The target was the bacterial co-chaperonin GroES.

Target sequence: MATATKSDSTTNLKLKPLADRVVCQRDEAEETTAGGIVLPDSAKEKVNRARVIAVGPGKRDDNGTVHPLSVRPGDHVLLNKYGGDEFEVDALKYTIVKESDILAVIEN

Starting design, an 84-residue minibinder: SPEKRRAKEKLKELLEQAEEVIAIMEKQHAEGKADFANDIADLKEMAEQIKEIIADDDADVEDAKLMIGIAEVEIRRAREAAAQ

This is the structural model for those sequences.
Amino acid sequence: MATATKSDSTTNLKLKPLADRVVCQRDEAEETTAGGIVLPDSAKEKVNRARVIAVGPGKRDDNGTVHPLSVRPGDHVLLNKYGGDEFEVDALKYTIVKESDILAVIEN
Amino acid sequence: SPEKRRAKEKLKELLEQAEEVIAIMEKQHAEGKADFANDIADLKEMAEQIKEIIADDDADVEDAKLMIGIAEVEIRRAREAAAQ
Repeated sequence: MATATKSDSTTNLKLKPLADRVVCQRDEAEETTAGGIVLPDSAKEKVNRARVIAVGPGKRDDNGTVHPLSVRPGDHVLLNKYGGDEFEVDALKYTIVKESDILAVIEN
Repeated sequence: SPEKRRAKEKLKELLEQAEEVIAIMEKQHAEGKADFANDIADLKEMAEQIKEIIADDDADVEDAKLMIGIAEVEIRRAREAAAQ
């Protein structure tokens, strides 16, 4: 096990999710605004930022043509709060979503 | 390593489960109950990735563990889709 210099080795991942799937790690939910105002639960429910870890090759259409995804590893995105499925590897949580479940790509 | 052997044993179980749900979807697709052509193609590609990891003596344990997570999610999604 000579390659794990950090707990996060996913940046060199050879494994690809399927088709239009994107593997993400969700950020912690915000509880306050920049001004210190406590957000109501409905506002917290809307905020679901995540970092893209790995992307599939793209969605296959009816003709067999693969349409590459518009997101890349390292992008920050907004996800539907209830979208996607979670799994863990070594206590790290990941979420798999379809590209269609990504609400926006966050430019920074 | 024992960790890699356990991961490959789990992947063999998931491969069998993937082939089972593929067969279910193929039957429903052929009967006209649902259009699973892309789902079947995707699951077969996943099954091939699983087979490659199982066969590769130099496979990375972390890749095997991530594949387990991905496969469990995709098989569950496929079973749910086939159950409707």

All structures and binding outcomes described here were computed from models of the complex rather than measured.

Trial 1 made E62Y in the binder's third helix, and predicted binding went up from the starting design. Glu62 had sat near the like-charged target Asp90. Tyr62 instead rested against target Val89 and hydrogen-bonded to target Tyr94, so relief of repulsion, the new contacts or both could explain the gain. Binder Arg77 lost a hydrogen bond to the backbone of target Ile96. This design became the baseline.

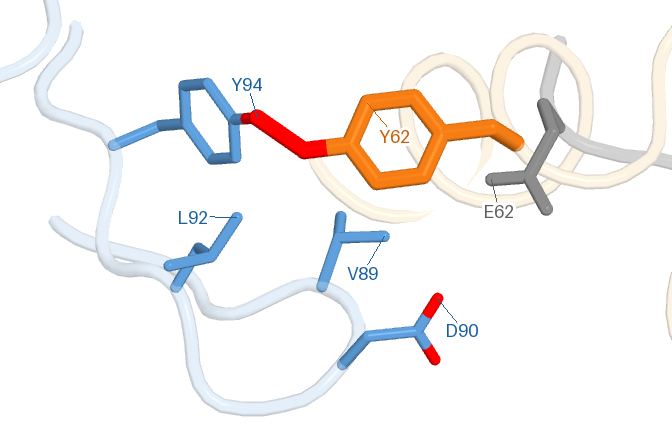
E62Y beside target Val89, Asp90 and Tyr94, with the old side chain in gray, the new one in orange and target residues in blue. The close-ups each come from a single predicted structure, whose polar contacts are dashed; the text counts only contacts that most of the models share.

In trial 2, D42W with K65Y was a step backward from the baseline in predicted binding. On the second helix, Trp42 spread over target Leu18, Ala19, Pro57, Arg60 and Val66 but gave up the aspartate's salt bridge to Arg60. On the third, Tyr65 still met target Val89 but lost the lysine's bridge to Asp90. The added aromatic surface apparently did not repay the lost charge pairs.

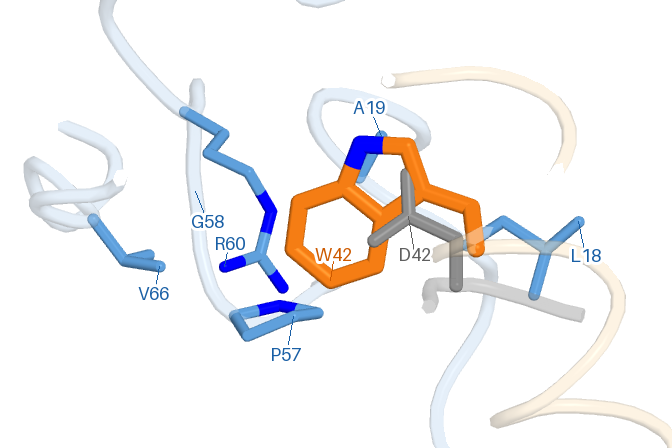
D42W with target Leu18, Ala19, Pro57, Arg60 and Val66.

Trial 3 combined N38Y and E45V on the second helix, and modelled target engagement was reduced. Both original residues held target Arg60, Asn38 through a hydrogen bond to its backbone and Glu45 through a salt bridge. Tyr38 only leaned against the arginine, and Val45 made no lasting contact. Losing both polar interactions was the likely cost.

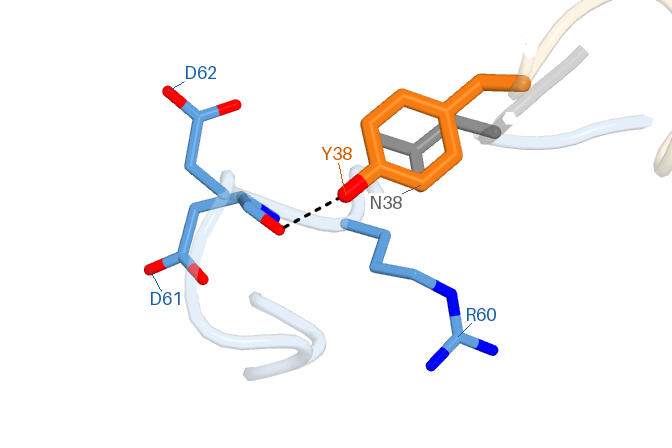
N38Y with target Arg60, Asp61 and Asp62.

The E74Y and R77T variant of trial 4 was predicted to be a weaker binder than the baseline. On the third helix, Glu74 had touched target Leu18, whereas Tyr74 also reached Pro17, Arg21 and Ile96 and hydrogen-bonded to the Leu18 backbone. Thr77 only grazed target Arg21 and lacked the arginine's salt bridge to Asp85. Either the missing bridge or the loss of an acid near Arg21 may have outweighed the new contacts.

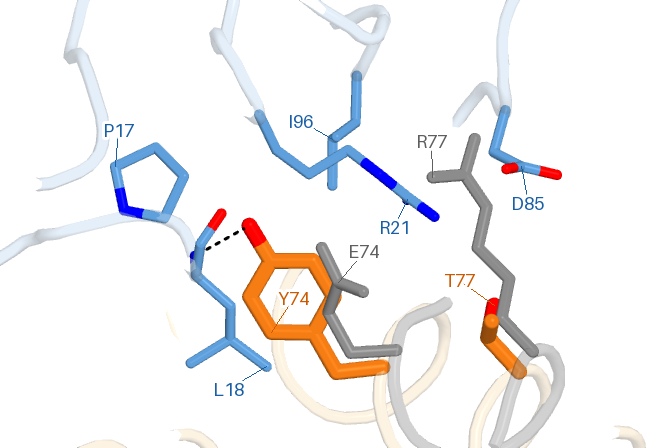
E74Y and R77T with target Pro17, Leu18, Arg21, Asp85 and Ile96.

With A41D, in trial 5, the binder was expected to hold the target about as avidly as the baseline. Alanine and aspartate alike only brushed target Arg60 from the second helix, so the added charge found no salt bridge. The substitution was not kept.

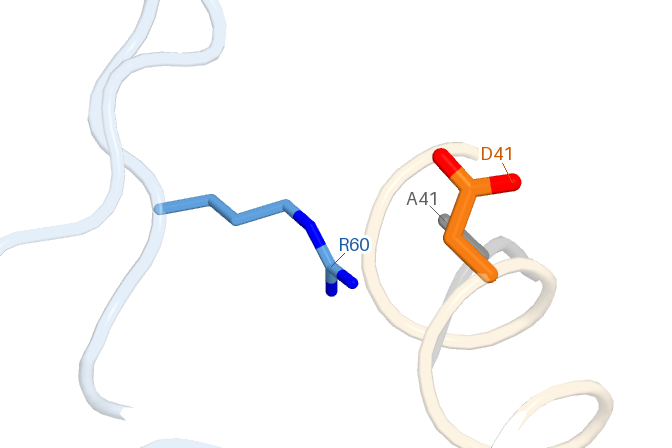
A41D with target Arg60.

Applied to the baseline in trial 6, K65W and V73F strongly disfavored predicted binding. Binder Lys65 had engaged target Val89 and Asp90, while Val73, farther along the third helix, had nestled against target Asp85, Phe87 and Ile96. The variant could not be placed reliably on the target. Crowding by the large rings was plausible, but there were no trustworthy contacts to confirm it.

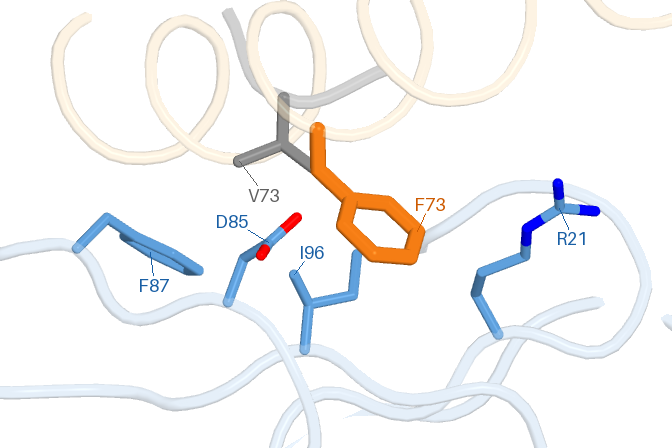
V73F with target Arg21, Asp85, Phe87 and Ile96.

Trial 7 put D42V and V73A on the binder, and computed binding went down. Val42 stayed against target Leu18 but could not form the salt bridge to Arg60. The shorter Ala73 still touched target Asp85 but no longer reached Phe87 or Ile96. Either loss could have mattered, and several other contacts shifted as well.

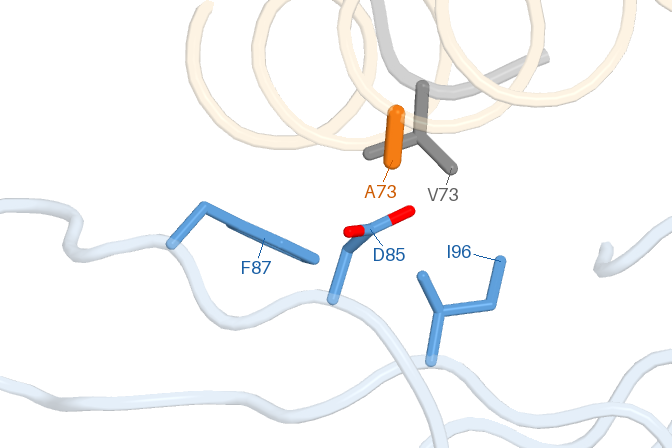
V73A with target Asp85, Phe87 and Ile96.

In trial 8, E45D with D63S was neither a gain nor a loss in predicted binding. Asp45 preserved the salt bridge to target Arg60, suggesting that a shorter acid served there. On the third helix, Ser63 skimmed target Leu13 and Leu15 just as the aspartate had. The baseline stood.

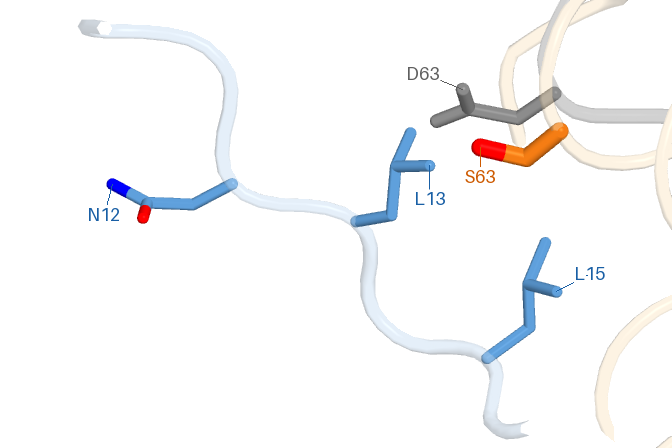
D63S with target Asn12, Leu13 and Leu15.

Trial 9 paired N38S with R77K, and modelled engagement was comparable to the baseline. Ser38 let go of target Arg60, which suggested that the asparagine's hydrogen bond was dispensable. Lys77 reproduced the arginine's mixed situation, bridging to target Asp85 while lying near the positive Arg21. Neither substitution was retained.

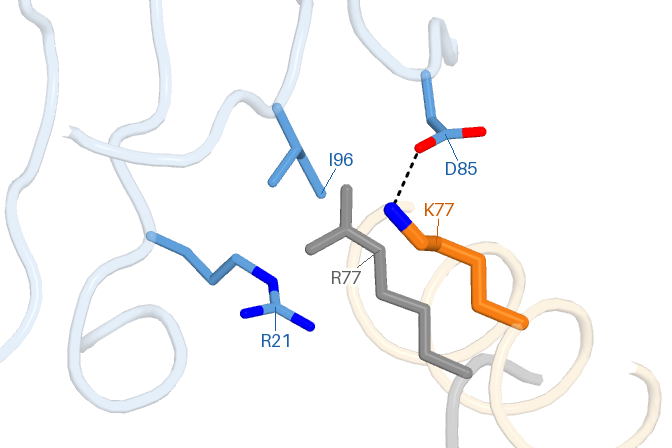
R77K with target Arg21, Asp85 and Ile96.

The A41E and V73H variant of trial 10 was a weaker binder in the predictions. Glu41 lay more fully against target Arg60 than alanine had, though without a salt bridge. His73 hydrogen-bonded to target Asp85 but lost the valine's contact with Phe87, and binder Arg77 lost its bridge to Asp85. A polar ring may have been a poor match for this partly hydrophobic patch.

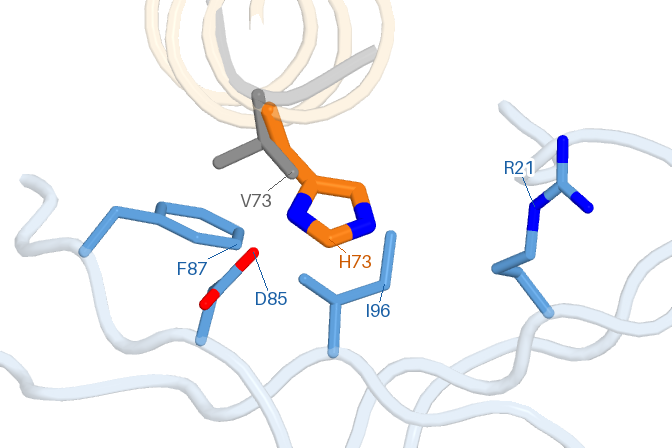
V73H with target Arg21, Asp85, Phe87 and Ile96.

With K65R and L66M, in trial 11, the binder was expected to bind about as tightly as the baseline. Arg65 preserved the lysine's contact with target Val89 and its bridge to Asp90. Its neighbor Met66 kept the leucine's contacts with target Leu15, Phe87 and Tyr94 and added Val89. Conserving charge and hydrophobicity probably explained the tolerance, and the baseline was unchanged.

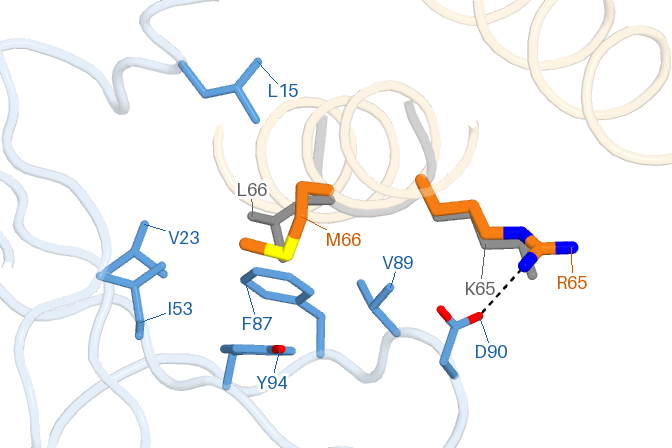
K65R and L66M with target Leu15, Phe87, Val89, Asp90 and Tyr94.

Introduced together in trial 12, Q49L and R77L favored predicted binding. On the second helix, Leu49 exchanged the glutamine's hydrogen bond to the backbone of target Lys16 for contacts with Lys14 and Leu15. Leu77 gave up the bridge to target Asp85 but stayed against Arg21, now without a repelling charge. Better hydrophobic contact or reduced repulsion could have been responsible. Both substitutions entered the baseline.

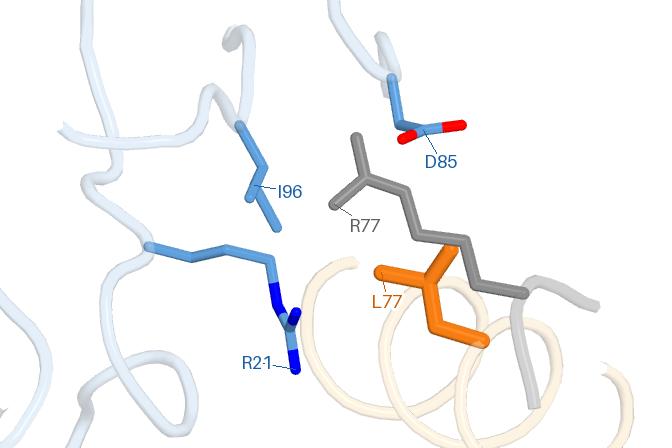
R77L with target Arg21, Asp85 and Ile96.

Trial 13 made D58T and G69M, and predicted binding fell far below the new baseline. Binder Asp58 lay in a loop with no regular target contact, while Gly69, on the third helix, just grazed target Phe87. No dependable arrangement of the complex emerged, so crowding of Phe87 by methionine remained a conjecture.

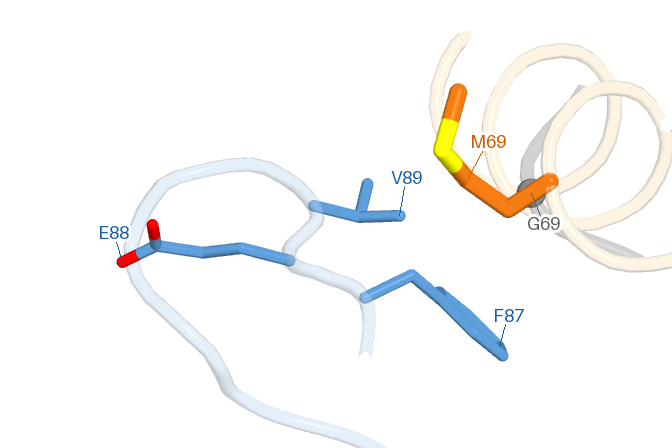
G69M with target Phe87, Glu88 and Val89.

In trial 14, E74D alone was a large step backward in computed binding. In this baseline, binder Glu74 lay against target Pro17 and Leu18, hydrogen-bonded to the Leu18 backbone and formed a salt bridge with Arg21. Asp74 merely rested against Leu18. Since the charge was unchanged, a side chain one methylene shorter presumably could not reach its polar partners.

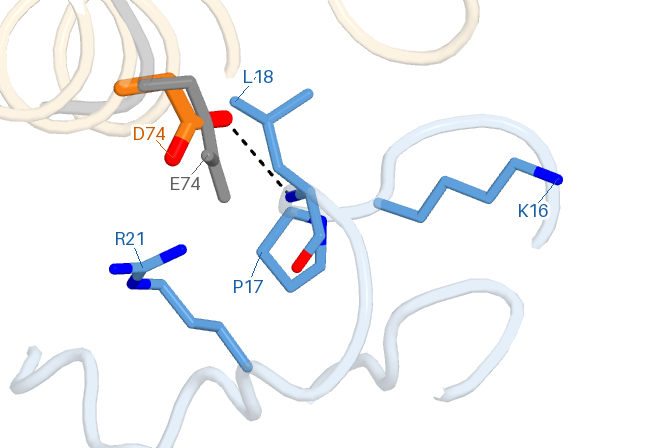
E74D with target Lys16, Pro17, Leu18 and Arg21.

Trial 15 combined D63N and E74Q, and modelled engagement was reduced. Asn63 made firmer contact than the aspartate, settling against target Leu13. Gln74 touched target Leu18 but lost both the backbone hydrogen bond and the bridge to Arg21. This suggested that binder position 74 needed charge as well as length, although E74Q was not tested alone.

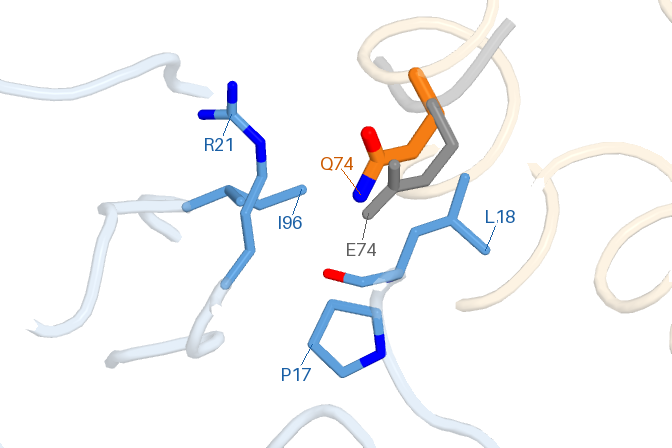
E74Q with target Pro17, Leu18, Arg21 and Ile96.

The Y62V and R76H variant of trial 16 was essentially no different from the baseline in predicted binding and was set aside. Val62 lost the tyrosine's contacts with target Val89 and Tyr94, and His76, on the third helix, lost the arginine's bridge to target Asp85. Gains elsewhere, including a bridge from binder Glu45 to target Arg60, may have compensated. The result also hinted that E62Y had helped largely by removing an acid.

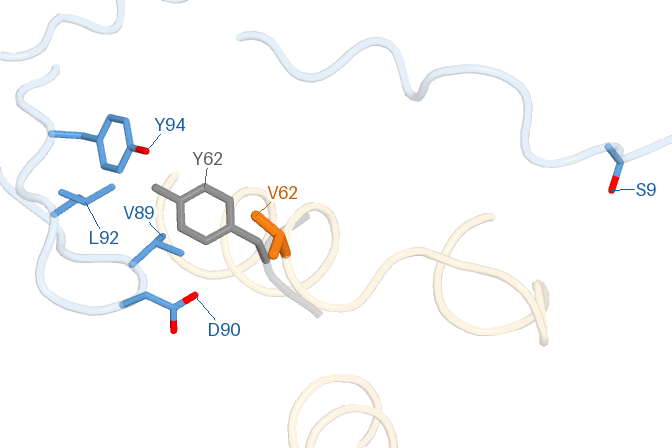
Y62V with target Val89, Asp90 and Tyr94.

With Y62I and E74D, in trial 17, the binder was expected to bind far less avidly than the baseline. Its placement was too uncertain to show what became of the contacts from binder Tyr62 to target Tyr94 or from binder Glu74 to target Arg21. E74D had been very costly alone and was probably sufficient to explain the drop.

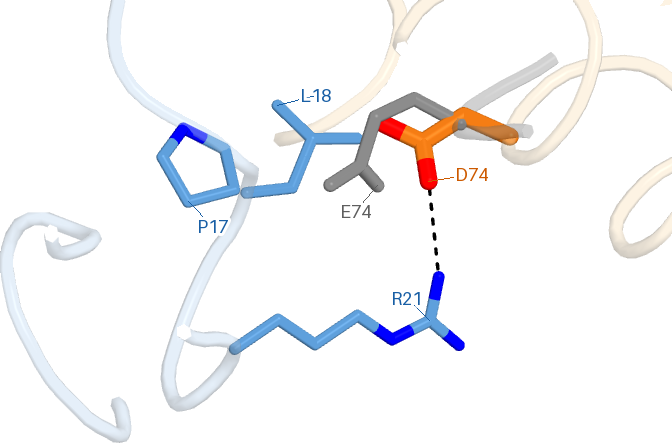
E74D with target Pro17, Leu18 and Arg21.

Applied alone in trial 18, G69N strongly disfavored modelled binding. Asn69 pressed against target Phe87, which glycine had only skimmed, and binder Ile70 lost its own contact with that ring. As with the methionine variant, the likely reading was that a bulky side chain here kept the third helix from seating properly.

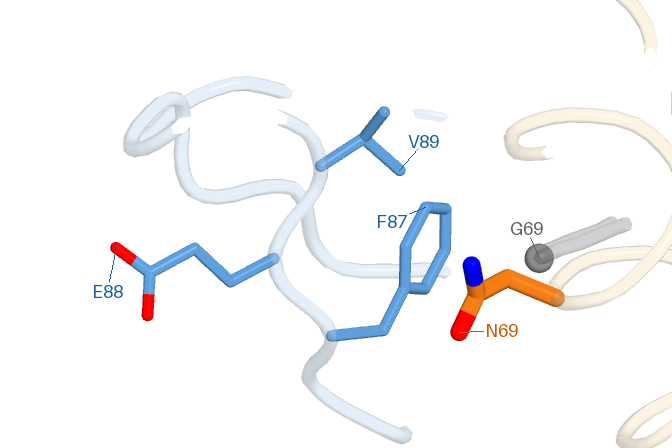
G69N with target Phe87, Glu88 and Val89.

Trial 19 placed K12R on the first helix and A64L on the third, and predicted binding rose far above the baseline. Neither position made a consistent target contact before or after, so direct contacts did not explain the gain. Elsewhere, binder Glu45 gained a bridge to target Arg60 and binder Met46 gained contacts with target Leu15 and Leu18, while some other interactions lapsed. Altered packing between the binder's helices was one possibility. Both substitutions were kept.

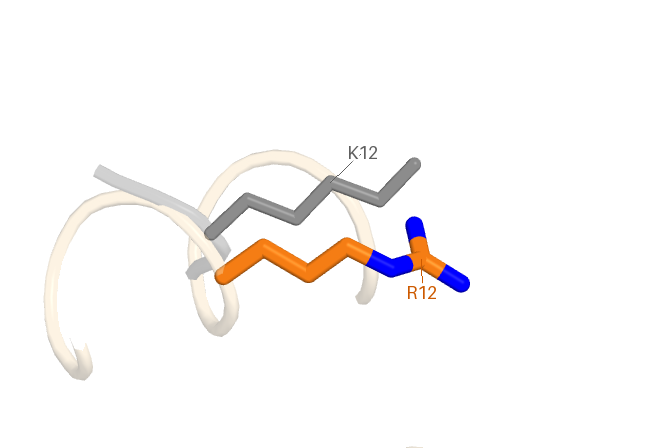
K12R on the binder, with no target residue near enough to be drawn.

The best design carried K12R, Q49L, E62Y, A64L and R77L. Its interface was modelled with confidence, and it was predicted to bind far better than the starting design.

Final sequence: SPEKRRAKEKLRELLEQAEEVIAIMEKQHAEGKADFANDIADLKEMAELIKEIIADDDADVYDLKLMIGIAEVEIRLAREAAAQ

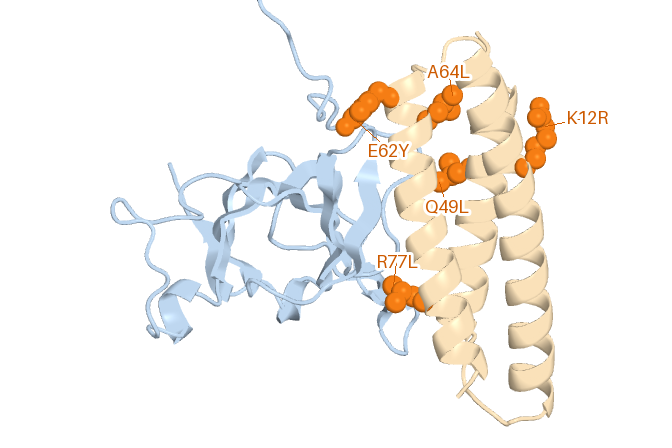
The whole final complex, with the target in pale blue, the binder in pale orange and side chains that differ from the start as orange spheres.

Overall, the predictions favored a hydrophobic face on the binder's second and third helices, bordered by complementary charges. Binder Met46, Ile50, Ile53 and Met67 covered the target loop around Leu15, while binder Leu66, Ile70 and Val73 met the target strands bearing Phe87, Tyr94 and Ile96. The clearest preferences were glutamate at binder position 74, long enough to reach target Arg21 and the Leu18 backbone, and glycine at 69, leaving room for target Phe87. The favored design also had acids at 42 and 45 facing target Arg60, a base at 65 facing Asp90, and uncharged residues at 62 and 77, near target Asp90 and Arg21 respectively. Binder Arg12 and Leu64 were favored as a pair despite lying outside the interface.

The predictions argued against shortening binder Glu74 or adding bulk at 69. On the less direct evidence of paired substitutions, they also argued against neutralizing Glu74, replacing Val73 with alanine or a ring, and trading the salt bridges at 42, 45 and 65 for hydrophobic side chains.